The target is large ribosomal subunit protein bL33m from Endopterygota.

Target sequence: MFLTNILLKKAKSKHVMVLMESVVSGHKFNAIRERLADKLEILRFDPYIQDESLYKERKKIRSLKSSK

Starting minibinder: MDKKIVIEAVSIYRKIYRKTGDNELAIEIAFNYLKKNGYDYEFEGEEIIMESKEAEEVMKVALHMMDNVSEEEFERLKKEQ

Predicted starting complex, target first:
């Protein structure tokens, strides 16, 4: 057993927040995924068309604080 | 998890997004509210660093509410605070 408990007391999980957009209606929502995961593609209920539509990642959400 | 804090963060997101159309600004302001109220995470550039399971759960719940709670239901929740 390694000394991982000491090194991981402040264990970090790195995620990105992405803006998802319906390719049909343009409806958008925010989702998170692990930083290294593949880009999300989600088939889910689209309230604009009242049916399922395909959502793809449009962009990553960026912190405003880091640019200042 | 304190539901009042999460509801207020979602209220902030919706208000700012309605006023400005700026999703990144609305997200930033709403999650800064969560940080002020005890949910420890860092948002650096494009990375979100979460230092506890509770902070991760709160973020997932907030995002779910932002997407899935109707305007009518949300107005009722705000009044119950």
């Amino acid at each position: 057993m390694f000394l991982t408990n000491i090194l991981l007391k402040k264990a970090k999980s790195k995620h990105v927040m992405v803006l998802m957009e319906s390719v049909v209606s343009g409806h958008k929502f925010n989702a998170i995924r692990e930083r290294l995961a593949d880009k999300l593609e989600i088939l889910r209920f689209d309230p604009y068309i009242q049916d399922e539509s395909l959502y793809k990642e449009r962009k990553k959400i960026r912190s405003l604080k880091s640019s200042k | 998890m304190d539901k009042k804090i999460v509801i207020e963060a979602v209220s902030i997101y919706r208000k700012i997004y309605r006023k400005t159309g700026d999703n990144e600004l609305a997200i930033e302001i709403a999650f800064n509210y969560l940080k002020k109220n005890g949910y420890d995470y860092e948002f650096e550039g494009e990375e979100i660093i979460m230092e506890s399971k509770e902070a991760e759960e709160v973020m997932k719940v907030a995002l779910h509410m932002m997407d899935n709670v109707s305007e009518e239901e949300f107005e009722r929740l705000k009044k119950e605070q």

All structures and effects described here come from computation, and none has been measured experimentally.

## Trial 1: N23F

N23F replaces the binder's Asn23, in helix 2, which hydrogen-bonds to target Asn30. The predicted effect on binding, judged against the starting design, is a reduction, and the edit is dropped. The variant has no reliable modelled pose. Phenylalanine cannot make the side-chain hydrogen bond, and its bulk may also fit poorly.

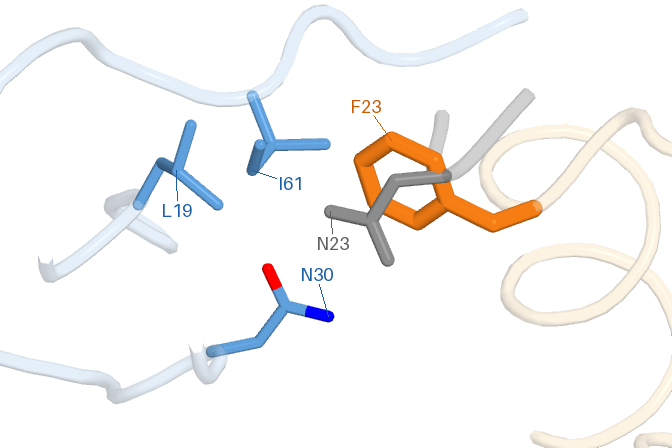
N23F near target Leu19, Asn30 and Ile61, with the old side chain gray, the new one orange and target residues blue. In every panel, a dashed line is a polar contact in that particular model; a bond that most other predictions lack is treated as absent in the text.

## Trial 2: E51A

E51A trims a binder loop glutamate that only grazes target Lys10 and Ala11. The edit is predicted to be binding-neutral and is not kept. Ala51 makes no lasting contact, and there is probably little to lose here.

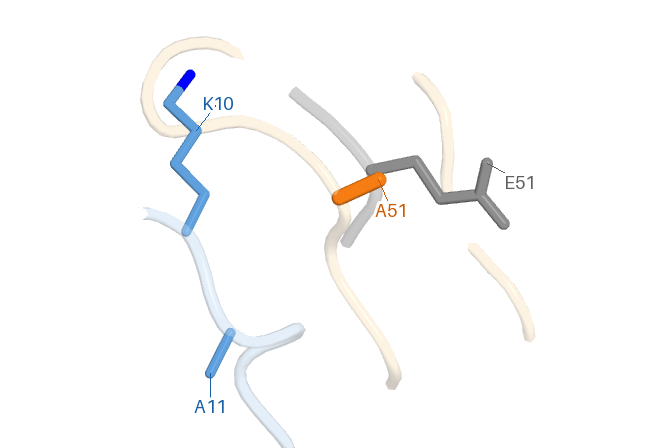
E51A with target Lys10 and Ala11.

## Trial 3: M59Y

M59Y changes the binder's Met59, in helix 3, which rests against target Ile32. The variant shows reduced predicted binding and is discarded. It cannot be placed on the target with confidence. A rigid ring may not fit where flexible methionine does.

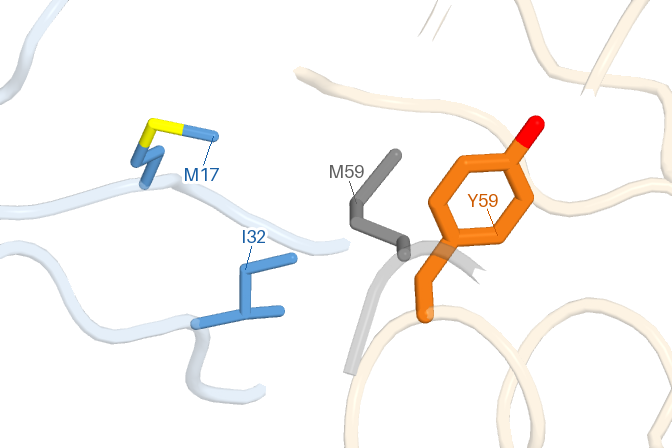
M59Y with target Met17 and Ile32.

## Trial 4: K35E

K35E reverses a charge in binder helix 2, at a position with no regular target contact. The binder is predicted to perform like the current lead, so Lys35 stays. Glu35 does not engage the target either, which likely explains the tolerance. Binder Leu25 loses contact with target Leu64 at no evident cost.

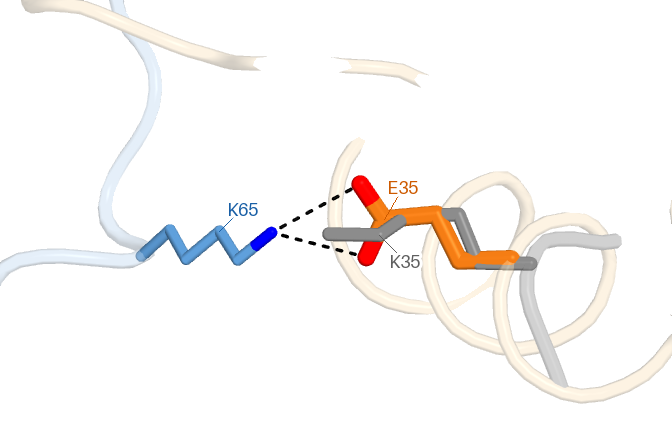
K35E with target Lys65.

## Trial 5: E56Y

E56Y puts an aromatic ring in binder helix 3, where Glu56 lies against target His15. Predicted affinity matches the current lead, and the edit is not kept. Tyr56 still meets His15. Binder Ile49 gains contact with target Lys14 while binder Lys60 leaves target Ile32, possibly an even trade.

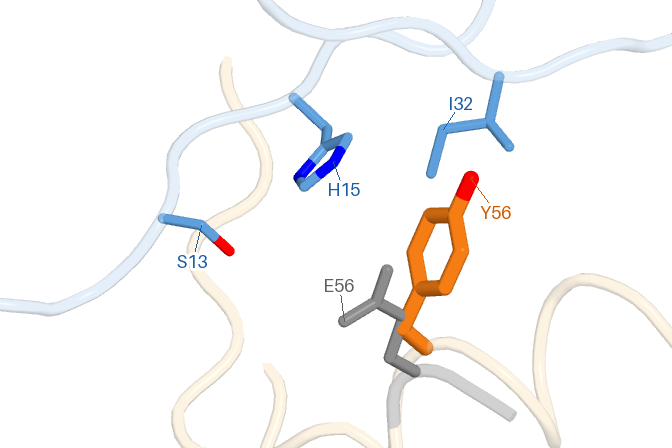
E56Y with target Ser13, His15 and Ile32.

## Trial 6: F43N

F43N alters binder strand 1, where Phe43 lies along target Ile61, Arg62 and Ser63 and hydrogen-bonds to Ser63 through its backbone. The predicted effect on binding is neutral, and Phe43 stays. Asn43 touches target Leu64 instead. That leucine loses its contact with binder Leu25 and its backbone bond to binder Glu28, while binder Met59 leaves target Ile32. The contacts do not explain why these losses are tolerated.

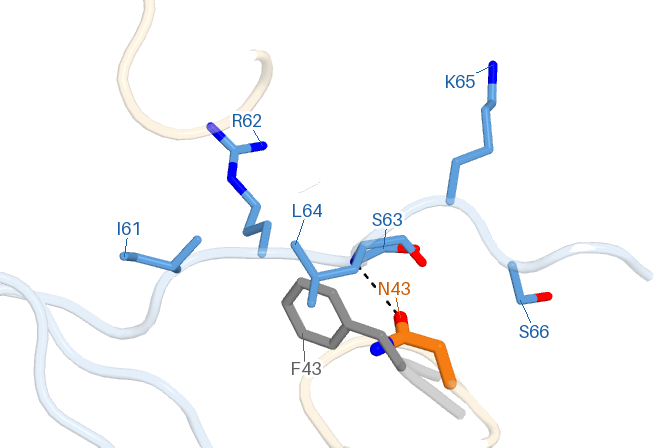
F43N with the target stretch from Ile61 to Ser66.

## Trial 7: D67N

D67N removes the charge from the binder's Asp67, in helix 3, which touches target Phe29 and forms a salt bridge with target Arg44. The edit is a predicted gain for binding, and this variant becomes the current lead.

Asn67 keeps the Phe29 contact, hydrogen-bonds to the backbone of target Asn30, and bonds to Arg44 through its own backbone. An amide can donate a hydrogen bond where a carboxylate cannot. That plausibly outweighs losing the salt bridge, along with binder Phe43's packing against target Ser63 and binder Gly45's backbone bond to the same serine.

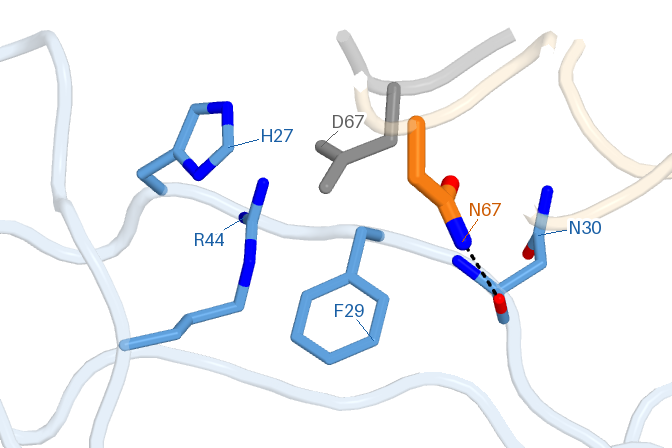
D67N with target His27, Phe29, Asn30 and Arg44.

## Trial 8: E46D

E46D shortens a binder loop glutamate that forms salt bridges with target Lys60 and Arg62. The variant shows unchanged predicted binding and is not adopted. Asp46 reaches only Lys60, while binder Phe43 regains its packing against target Ser63. One salt bridge may be enough here.

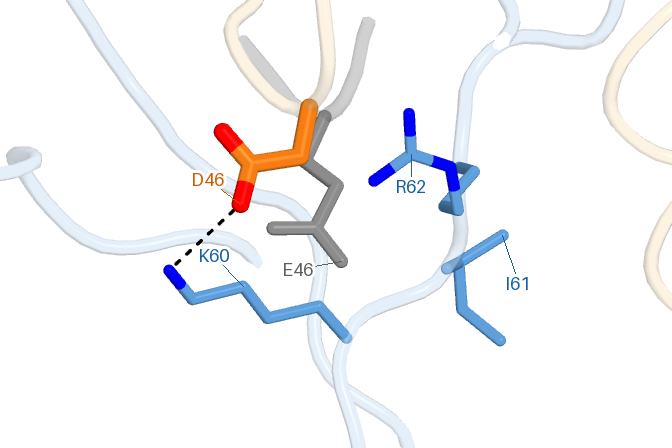
E46D with target Lys60, Ile61 and Arg62.

## Trial 9: E56N

E56N replaces the binder's Glu56, which in the current lead touches and hydrogen-bonds to target His15 but sits near the like-charged target Glu34. The binder is expected to perform like the current lead, and the edit is set aside. Asn56 has no stable contact, although binder Glu28, Phe43 and Gly45 gain interactions with target Ser63. Relief of charge repulsion may be offset by losing His15.

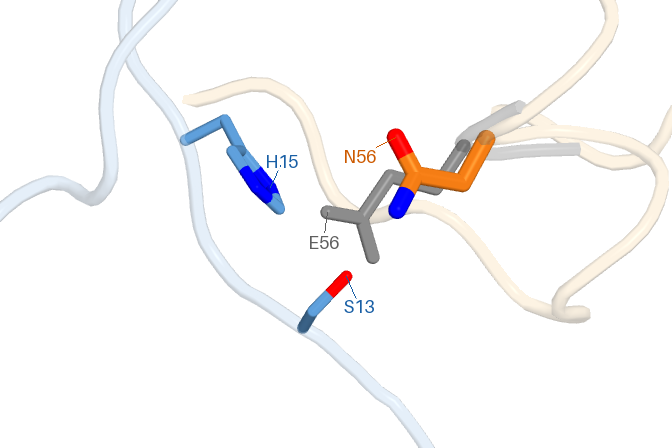
E56N with target Ser13 and His15.

## Trial 10: I27R

I27R introduces a charge into binder helix 2, where Ile27 nestles against target Met17, Asn30 and Leu64. Predicted affinity falls sharply relative to the current lead, and Ile27 stays. No dependable bound arrangement emerges. A long, charged side chain probably cannot be accommodated in this largely nonpolar patch.

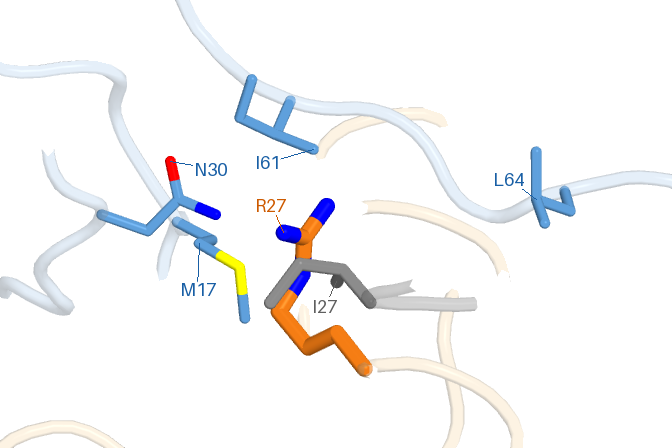
I27R with target Met17, Asn30, Ile61 and Leu64.

## Trial 11: I49L

I49L moves a side-chain branch in binder strand 2, where Ile49 only brushes target Ser13 and Lys14. The computed effect on binding is neutral, and the edit is not kept. Leu49 skims those residues and target Lys12, while binder Glu46 loses its salt bridge to target Lys60. Such light contact probably places little demand on shape.

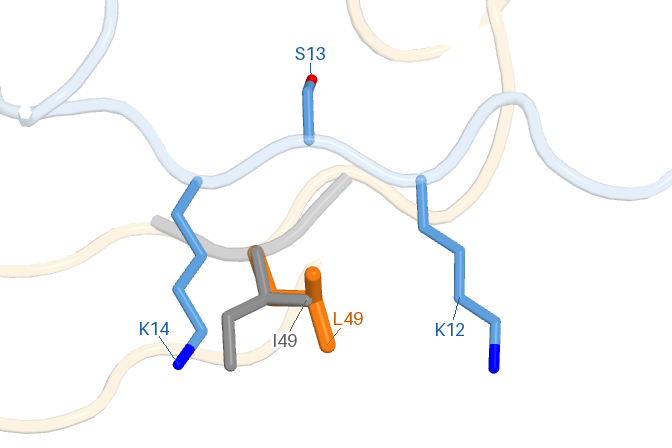
I49L with target Lys12, Ser13 and Lys14.

## Trial 12: E56L

E56L puts an aliphatic side chain in place of the binder's Glu56, which hydrogen-bonds to target His15 and lies close to target Glu34. The edit is a large predicted gain for binding and joins D67N in the current lead.

Leu56 rests against His15 without the hydrogen bond. Binder Glu28 gains a hydrogen bond to target Ser63, and binder Phe43 gains contact with target Ile61 and Arg62, while binder Glu46 loses its salt bridge to target Lys60.

Leucine likely removes the repulsion while preserving packing. Charge removal alone seems insufficient, since asparagine makes no difference. Tyrosine also touches His15 without a gain, albeit in the starting design, so leucine's size and nonpolar character may both matter.

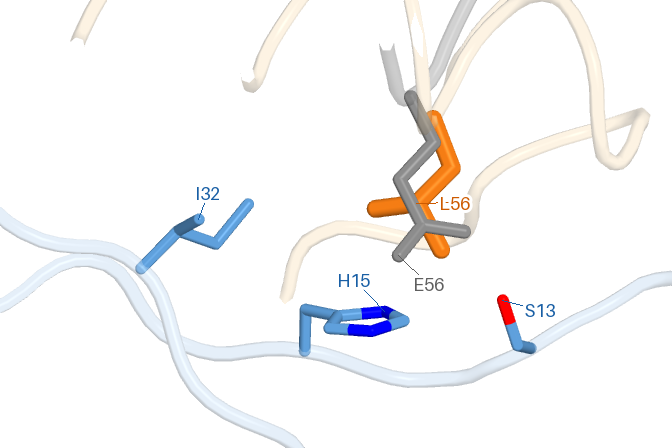
E56L with target Ser13, His15 and Ile32.

## Trial 13: E47G

E47G removes the side chain of the binder's Glu47, in strand 2, which forms salt bridges with target Lys14 and Arg35. The variant shows greatly reduced predicted binding and is rejected. Gly47 makes only a glancing contact with target His15. Losing both charge pairs is the likely cause, and glycine may also loosen a strand that pairs with the target's backbone.

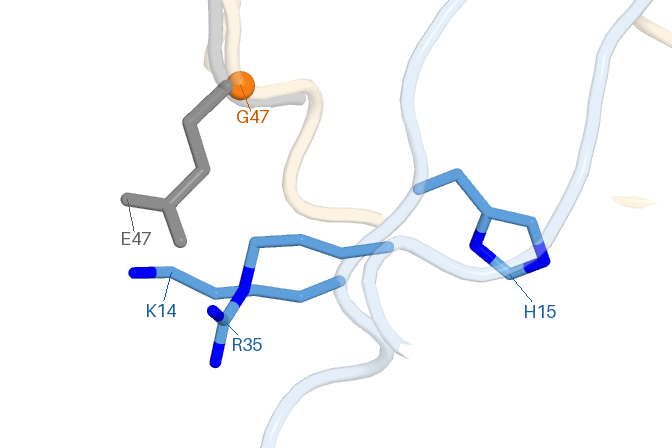
E47G with target Lys14, His15 and Arg35.

## Trial 14: N67D

N67D restores aspartate in place of the binder's Asn67, which touches target Phe29 and hydrogen-bonds to target Asn30 and Arg44. The binder is predicted to underperform the current lead, so Asn67 stays. Asp67 keeps Phe29 and recovers the Arg44 salt bridge but loses the bond to the Asn30 backbone. Hydrogen bonds from binder Tyr13 to Asn30 and binder Asn68 to Arg44 also disappear. This supports the inference that the amide's bonding is worth more here than a charge.

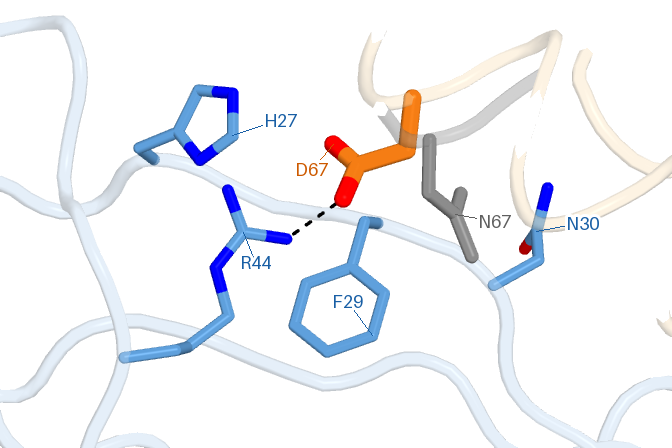
N67D with target His27, Phe29, Asn30 and Arg44.

## Trial 15: L25W

L25W enlarges the binder's Leu25, in helix 2, which contacts target Leu64. Modelled affinity matches the current lead, and the edit is not kept. Trp25 meets the same leucine and finds no new partner, so its extra surface seems to go unused.

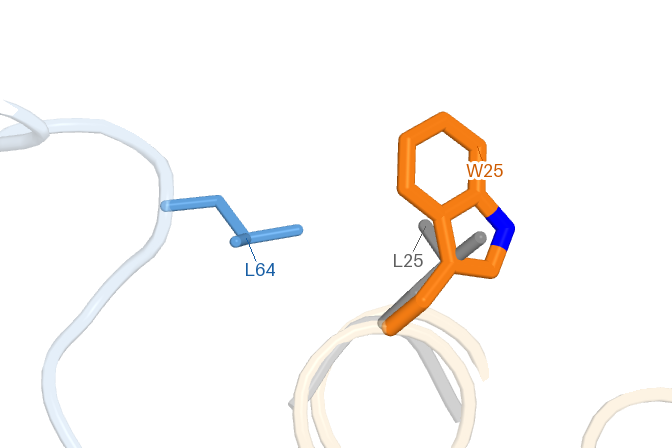
L25W with target Leu64.

## Trial 16: E44V

E44V changes a glutamate in binder strand 1 that scarcely reaches target Ser63. The predicted effect on binding is neutral, and Glu44 stays. Val44 only grazes target Ser63 and Ser66, suggesting a peripheral position.

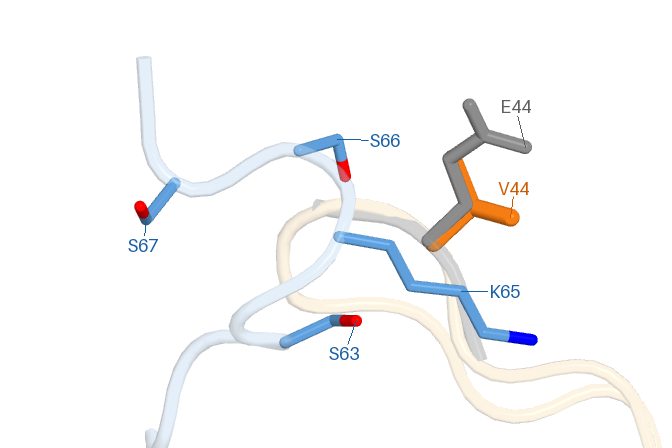
E44V with target Ser63, Lys65, Ser66 and Ser67.

## Final design

The best design carries E56L+D67N. It is predicted to bind far better than the start, and its interface is modelled with confidence.

Final sequence: MDKKIVIEAVSIYRKIYRKTGDNELAIEIAFNYLKKNGYDYEFEGEEIIMESKEALEVMKVALHMMNNVSEEEFERLKKEQ

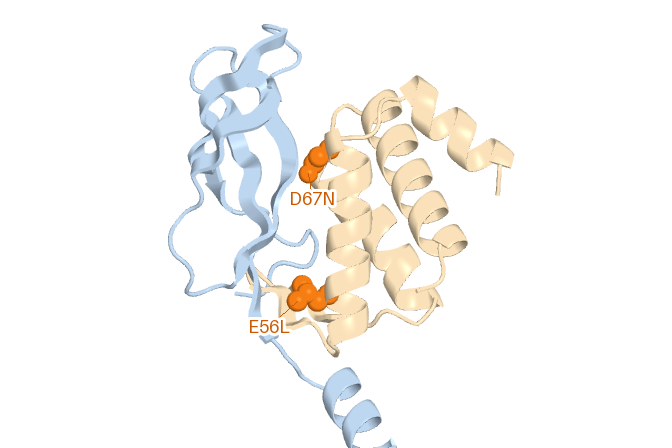
The whole final complex, with the target pale blue, the binder pale orange and the E56L+D67N side chains as orange spheres.

## What the target wants

The predictions favor a binder that covers target Met17 with nonpolar side chains (Ile27, Phe31, Ile48 and Leu63) and target Ile32 with Met59 and Leu63. In the model, binder Ile48 and Met50 pair backbone to backbone with target His15 and Ser13. Of these positions, only 27 and 59 are probed by edits.

Around this core, the predictions favor a medium-sized aliphatic residue at binder position 56 against target His15, and an amide at 67 that bonds to the backbone of target Asn30. They also favor keeping an acid at binder position 47 for target Lys14 and Arg35, and a small hydrogen-bonding residue at 23 for target Asn30.

On the binder, they argue most strongly against arginine at 27 and glycine at 47, and also against phenylalanine at 23, tyrosine at 59, glutamate at 56 and aspartate at 67. The edits tried at 25, 35, 43, 44, 46, 49 and 51 leave predicted binding about the same.